# Design review: a nanobody against a STAS/SEC14 domain-containing protein

The target, an alphaproteobacterial STAS/SEC14 domain-containing protein or one domain of it: MNLRLQPVQVATGSDDGESRLVFHESFLVAVLVQLSDEHGPEAGKWFLEAGFGRVDDPNAPTFADLDEAQAWIVGQLA

The starting nanobody (VHH): QVQLVESGGGLVQAEGSLRLSCLVSGDVSSSYYLGWYRQAPGKQREFVARINSFGMILYADSVRGRFTISKDNSKKTLYLQMGSLQPEDTAVYYCRLRSDGDYWGQGTQVTVSS

Computed backbone of the complex, before any changes:
């Protein structure tokens, strides 16, 4: 299963600007936002800003990197 | 540091209604999930409803159509309007903020009598 990540900036109202739209085929399934330095020990990790359909999980973790995020999203879609 | 204080629990008859409140204080990240979980005696804590920082809402199937989650940003308060209550809804209800940290309230008891 291949996901396509598209760089974007999400208007979070904070310094958390670097983001990815995540597509499975033609469907947007997630929006990931990278946490800025204001988040201390969580800085640089990826937060599931929004999940759609099967990816929308209130218990989603904060991801250490995009590889971890993609693996988790694949797991939700299976 | 973030603090969550629930209120509004109590004893109610089956088919009745209650409104829970959760007052959120402290410095909250702009990216978050804010919601309700519940735990009945002898059961695992389960998801009830959540609203995210953009206002996107998710309900557990067991409460969809009966419960309504909302928030009032000016009052820093999350609400859960619970209608058509059944004895199976009896539980301690917890407010949760998941952001760059993970915060839980102390819980409020809801008891639905038959």
């Amino acid at each position: 299963m291949n996901l396509r990540l598209q760089p974007v900036q999400v208007a979070t109202g904070s310094d958390d600007g670097e983001s990815r739209l995540v597509f499975h085929e033609s469907f947007l399934v997630a929006v990931l936002v990278q946490l800025s330095d204001e988040h201390g020990p969580e800085a640089g990790k990826w937060f599931l800003e929004a999940g759609f359909g099967r990816v929308d999980d209130p218990n989603a973790p904060t991801f250490a990197d995009l590889d971890e995020a993609q693996a988790w999203i694949v797991g939700q879609l299976a | 540091q973030v603090q969550l204080v629930e209120s509004g629990g109590g004893l109610v008859q089956a088919e009745g209604s209650l409104r829970l409140s959760c007052l959120v204080s402290g410095d909250v990240s702009s990216s978050y999930y804010l919601g309700w979980y519940r735990q009945a005696p002898g059961k695992q804590r389960e998801f009830v409803a959540r609203i995210n920082s953009f206002g996107m809402i998710l309900y557990a199937d067991s409460v969809r159509g009966r419960f309504t989650i909302s928030k009032d940003n000016s009052k820093k308060t999350l609400y859960l309007q619970m209608g058509s209550l059944q004895p199976e809804d009896t539980a301690v209800y917890y407010c949760r903020l998941r952001s760059d940290g993970d915060y839980w309230g102390q819980g409020t008891q809801v008891t639905v009598s038959s």

The site combines target strand residues F47 to F52 with loops around T12, H39 and D56 to T62. The binder's CDR1 meets target T12, S14, F47 to E49 and P58, while CDR2 extends from target V10 and E49 to D56 and P58. CDR3 reaches target H39, E42, N59 and T62. Numbering is sequential along each chain, with no antibody scheme.

All structures and outcomes here are a structural model's predictions, plausible but untested by experiment. Each round applies its swaps to the baseline, the best design so far.

## Round 1: R98Y and D100Y

Two CDR3 tyrosines, R98Y and D100Y, score below the starting design, which remains the baseline. Binder R98 hydrogen-bonds to target T62, and D100 bonds to target H39 while resting against E42. The variant cannot be placed reliably on the target, so its contacts offer no explanation.

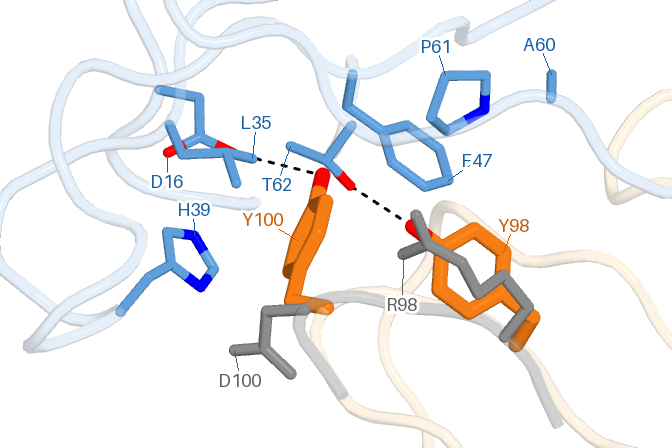
R98Y and D100Y near target H39, F47 and T62, with old side chains gray, new ones orange and target residues blue. The close-ups each come from a single predicted structure, whose polar contacts are dashed; the text goes by what most predictions agree on, which may be fewer bonds.

## Round 2: Y33Q and D100Y

Pairing Y33Q in CDR1 with D100Y gives a predicted gain and a new baseline. Glutamine keeps the tyrosine's contact with target F47 and its hydrogen bond to the L48 backbone, but leaves P58. Binder Y100 trades target H39 and E42 for hydrophobic L35. Elsewhere, binder F54 picks up target A50, and binder S30 loses its bond to target S14. Added nonpolar contact may help, though neither swap is isolated.

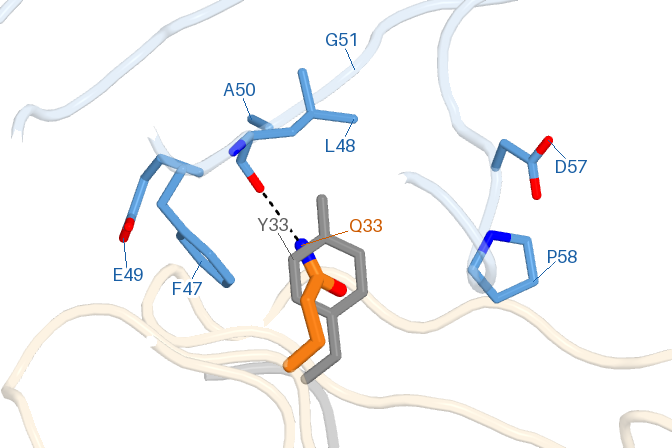
Y33Q beside target F47, L48 and P58.

## Round 3: S31T and F54W

With S31T in CDR1 and F54W in CDR2, the design ranks lower and is set aside. Threonine stays against target F47 but moves its hydrogen bond from E49 to D16. Tryptophan keeps target V10 and E49, exchanges A50 for V31 and adds a bond to E49. Binder Y100 also reaches target E42. These reasonable-looking contacts do not account for the loss.

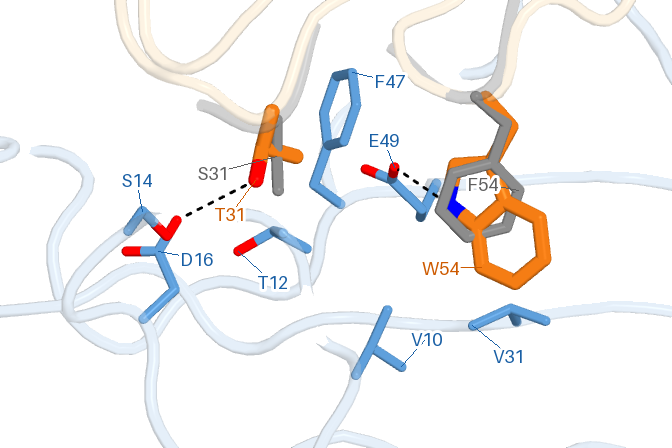
S31T and F54W among target V10, D16, V31, F47 and E49.

## Round 4: S53A and R98H

S53A in CDR2 and R98H in CDR3 score above the baseline, and both carry forward. Alanine gives up serine's hydrogen bond to target E49. Binder R98, bonded in this baseline to the target A60 backbone, becomes a histidine that lies against target F47 and bonds to T62. Binder R96 shifts its bond from target N59 to the P58 backbone. A compact polar ring may suit this partly aromatic patch, but the credit belongs to the pair.

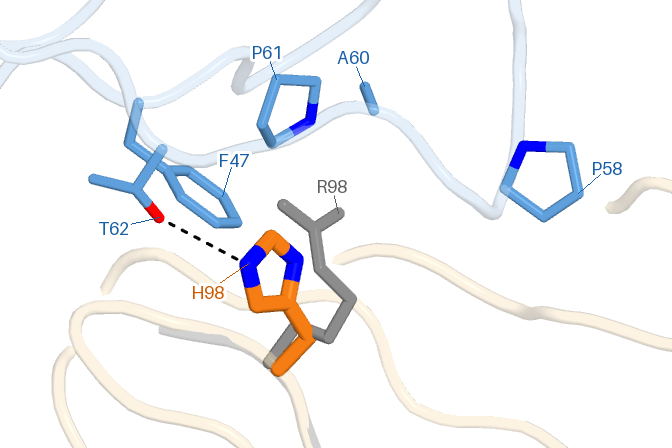
R98H with target F47, A60 and T62.

## Round 5: M56L and Y100L

Leucines in CDR2 and CDR3, M56L and Y100L, bring a predicted loss and are dropped. Binder M56 sits against target A50 and F52, whereas leucine only grazes F52. Binder Y100 now rests on target H39, and its replacement touches both H39 and L35. The shorter reach of branched leucine at 56 is a plausible cause.

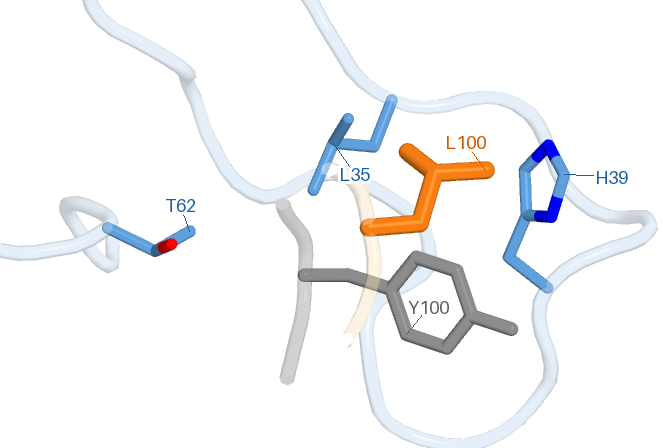
Y100L near target L35, H39 and T62.

## Round 6: Y32D and S99T

Y32D in CDR1 with S99T in CDR3 ranks far lower, so the baseline stands. Binder Y32 only brushes target F47 and E49, and aspartate finds no lasting partner. Position 99 loses its backbone hydrogen bond to target T62. The damage spreads: binder S31 lets go of target F47 and E49, and binder H98 loses its bond to target T62. One or both original residues may hold their neighbors in position.

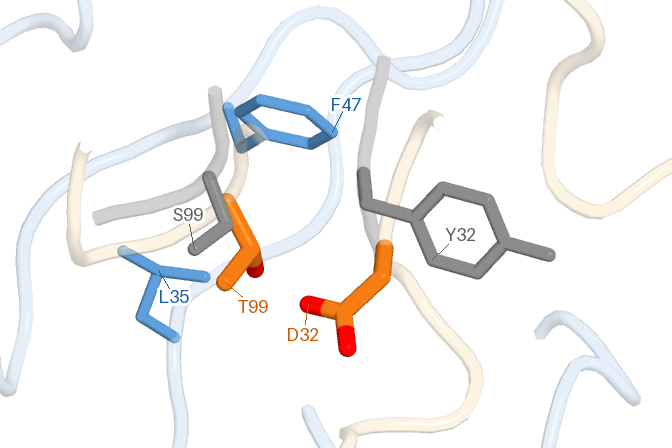
Y32D and S99T with target L35 and F47.

## Round 7: Y32F and H98I

A large predicted loss follows Y32F in CDR1 and H98I in CDR3, and neither is kept. Phenylalanine skims target F47 and E49 much as tyrosine does. Isoleucine cannot supply histidine's hydrogen bond to target T62 and makes only glancing contact with F47 and P58. Binder R96 also loses its bond to the target P58 backbone. The visible damage is in CDR3, although the missing hydroxyl at 32 may contribute.

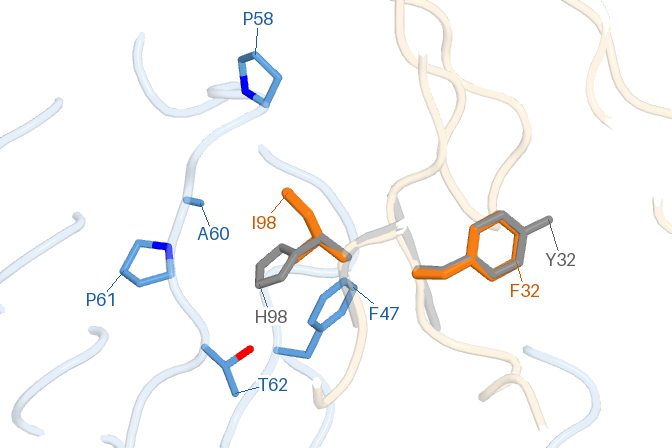
Y32F and H98I near target F47, P58 and T62.

## Round 8: A53Y and R96L

A53Y in CDR2 plus R96L in CDR3 scores below the baseline and is discarded. Where alanine hardly reaches target E49, tyrosine lies against T12 and bonds to its backbone. Leucine, however, loses arginine's bond to the target P58 backbone, and binder H98 loses its bond to target T62. The new contact seems not to repay those polar links.

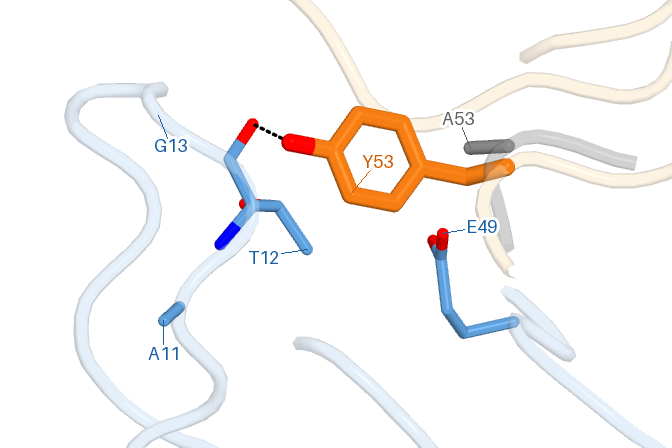
A53Y beside target T12, G13 and E49.

## Round 9: Q33R and F54L

The design with Q33R in CDR1 and F54L in CDR2 ranks higher and becomes the baseline. Arginine retains target F47 and the L48 backbone bond, adds contact with P58 and A60, and bonds to the A60 backbone. Its length and hydrogen-bond donors appear suited to bridging strand and loop. Leucine gives up most of phenylalanine's contact with target V10, E49 and A50. Binder R96 regains target N59, while binder H98 leaves target F47. Arginine is the likelier contributor, but it is not tested alone.

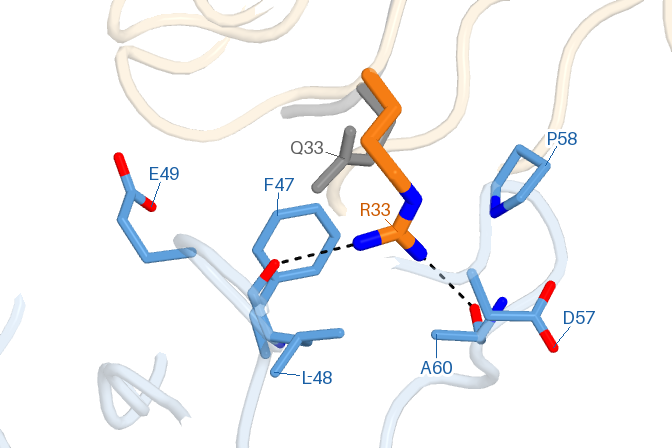
Q33R among target F47, L48, P58 and A60.

## Round 10: R33E and Y100K

R33E in CDR1 and Y100K in CDR3 score far below the baseline, which holds. Glutamate cannot donate hydrogen bonds to backbone carbonyls, and the links to target L48 and A60 vanish, probably a major cost. Lysine keeps tyrosine's contact with target E42 but not H39. Binder H98 returns to target F47, and binder R96 loses its bond to target N59.

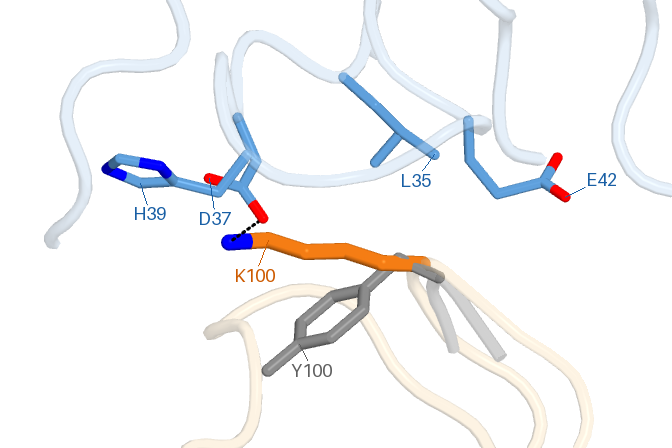
Y100K near target D37, H39 and E42.

## Round 11: M56H and S99M

Combining M56H in CDR2 with S99M in CDR3 produces a large predicted loss, and both are dropped. The binder docks differently. Histidine leaves methionine's seat on target A50 and F52 to lie along F47 to A50 and P58, bonding to D56 and the L48 backbone. Position 99 drifts from the fringe of target F47 and T62 toward T12 and G13. Histidine's new contacts belong to another pose, so they say little about its fit in the old one.

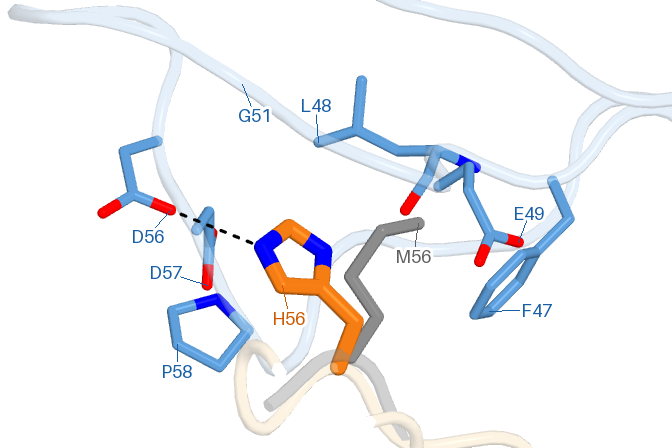
M56H with target L48, E49 and D56, the old binder laid onto the new pose.

## Round 12: H98Q and Y100R

The CDR3 swaps H98Q and Y100R rank about level with the baseline, which stays. Glutamine exchanges histidine's current contact, target P61, for a bond to the P58 backbone. Arginine leaves target H39 and E42 to form a salt bridge with D37. Binder R33 loses contact with target P58. The gains and losses seem to cancel.

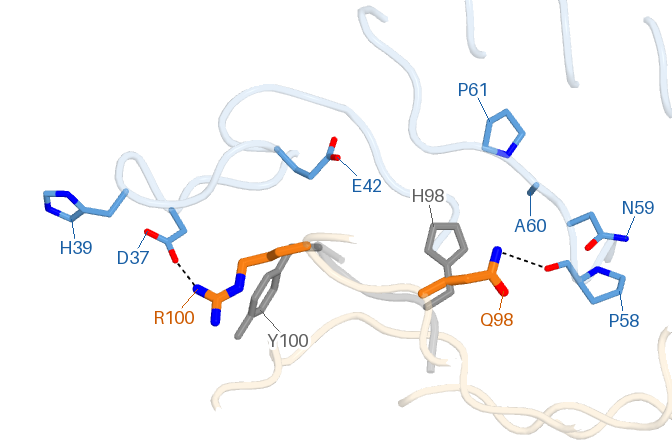
H98Q and Y100R near target D37, H39, P58 and P61.

## Round 13: S99L and Y100F

Making CDR3 more hydrophobic with S99L and Y100F ranks far lower, leaving the baseline unchanged. The pose shifts: position 99 moves from beside target F47 and T62 to the edge of A11 and G13. Phenylalanine has no stable partner in place of target H39 and E42. Both swaps remove a hydroxyl, suggesting that some polarity helps seat this loop.

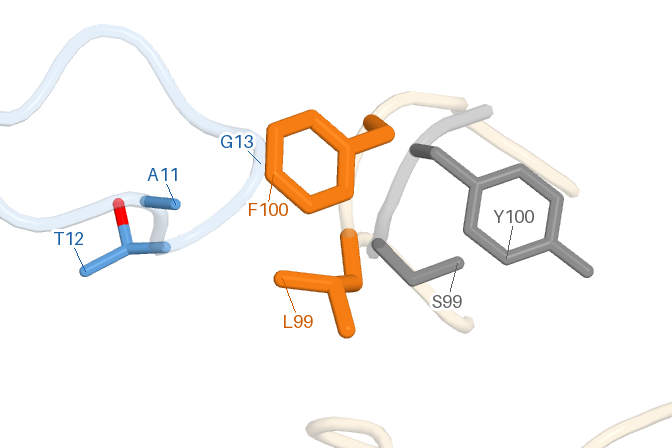
S99L and Y100F by target A11, T12 and G13, with the old binder superimposed on the new pose.

## Round 14: S30N and R33K

Two CDR1 swaps, S30N and R33K, give a predicted loss and are not retained. Asparagine keeps serine's hold on target T12 and trades the S14 hydrogen bond for one to the G13 backbone. Lysine preserves target F47 and L48 but misses P58 and A60, and binder R96 loses its bond to target N59. Positive charge alone apparently cannot replace arginine's broad, forked tip.

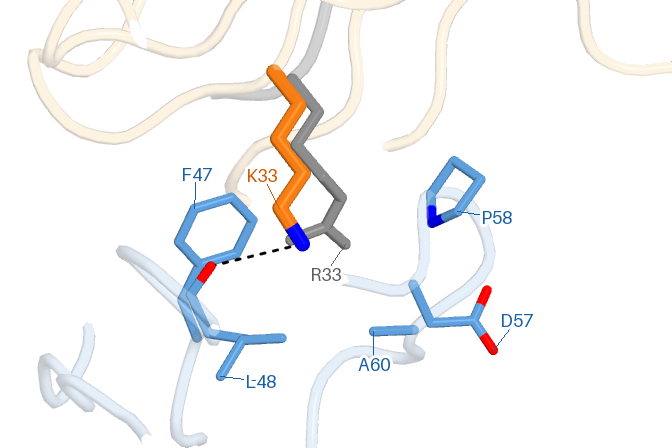
R33K beside target F47, L48, P58 and A60.

## Round 15: H98S and Y100Q

With H98S and Y100Q in CDR3, the design scores far below the baseline and is set aside. In an altered pose, position 98 leaves target P61 and only skims T12 and G13, while position 100 loses target H39 and E42 without replacement. Both new residues are polar, so side-chain size probably matters too.

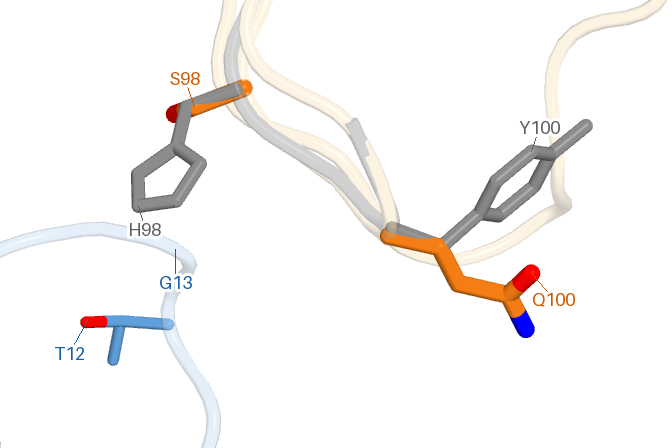
H98S and Y100Q near target T12 and G13, with the old binder overlaid on the new pose.

## Round 16: R33Y and R50H

R33Y in CDR1 together with R50H in CDR2 ranks far lower, and both arginines stay. The binder reorients. Tyrosine leaves the target L48 and A60 backbones for T12, S14, D16 and E49. Histidine lands on target H39, giving up binder R50's salt bridge to target D56 and contact with P58. Since the starting design accommodates Y33 in the original pose, the lost salt bridge is a reasonable suspect.

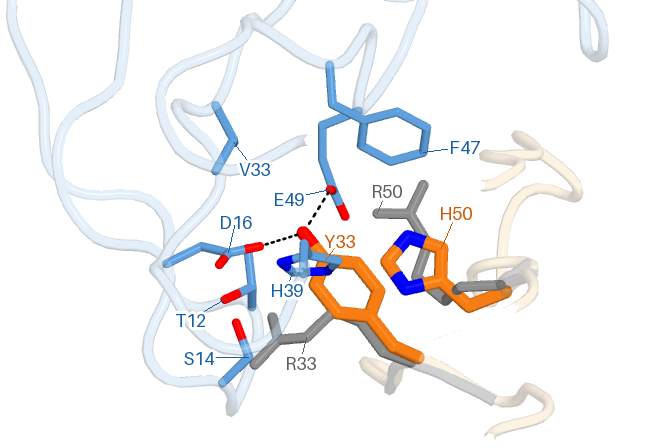
R33Y and R50H among target T12, D16, H39 and E49, the old binder laid onto the new pose.

## Round 17: H98Y and Y100D

H98Y and Y100D in CDR3 score below the baseline and are not adopted. The pose changes, with position 98 moving from target P61 to G13 and S14, and aspartate holding neither target H39 nor E42. Aspartate reaches both in the starting design, so tyrosine at 98, also present in round 1, may be the poorer fit.

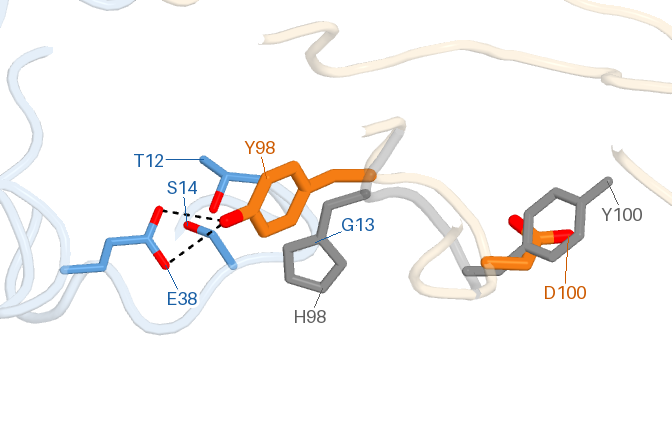
H98Y and Y100D near target G13, S14 and E38, with the old binder superimposed on the new pose.

## The resulting design: Y33R, S53A, F54L, R98H and D100Y

The best design overall is the one from round 9: QVQLVESGGGLVQAEGSLRLSCLVSGDVSSSYRLGWYRQAPGKQREFVARINALGMILYADSVRGRFTISKDNSKKTLYLQMGSLQPEDTAVYYCRLHSYGDYWGQGTQVTVSS

It carries the changes from rounds 2, 4 and 9 and ranks far higher than the start. Confidence in its predicted interface is moderate.

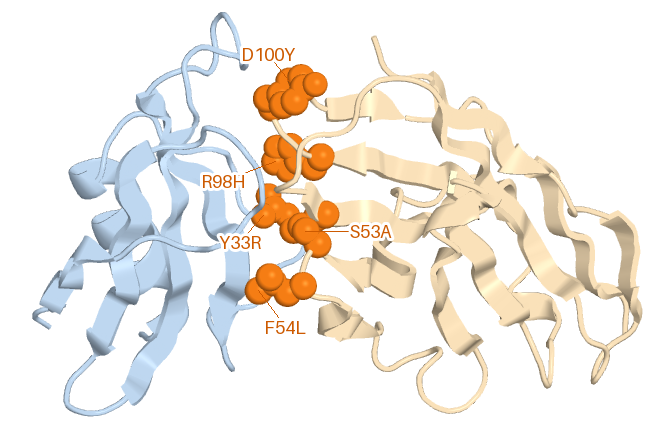
The final complex, with the target pale blue, the binder pale orange and side chains that differ from the start as orange spheres.

## What this target wants from a binder

Swaps come in pairs throughout, so preferences at single positions are inferences. The predictions favor a long hydrogen-bond donor at binder position 33, where arginine lies across target F47 and P58 and links the L48 and A60 backbones. They also favor keeping binder R50 opposite target D56, binder R96 near target N59, and flexible, hydrophobic binder M56 on target A50 and F52.

Small polar residues line the site: binder S30 bonds to target T12 and S14, and binder S31 and N52 to target E49. Binder Y37 bonds to target N59, and the binder's own F47 and L58 flank target P58. Binder positions 37, 47, 52 and 58 are never varied, so their tolerance is unknown.

In CDR3, the predictions favor a medium-sized polar residue at 98 and a large one with a polar tip at 100. Histidine with tyrosine covers target P61, H39 and E42, and glutamine with arginine does about as well. Binder Y32 and S99 look worth keeping despite their light contacts, since every design replacing either ranks far lower. The predictions argue against an acid at 33, replacing the arginines at 50 or 96, tyrosine at 98, and purely hydrophobic side chains at 98 to 100.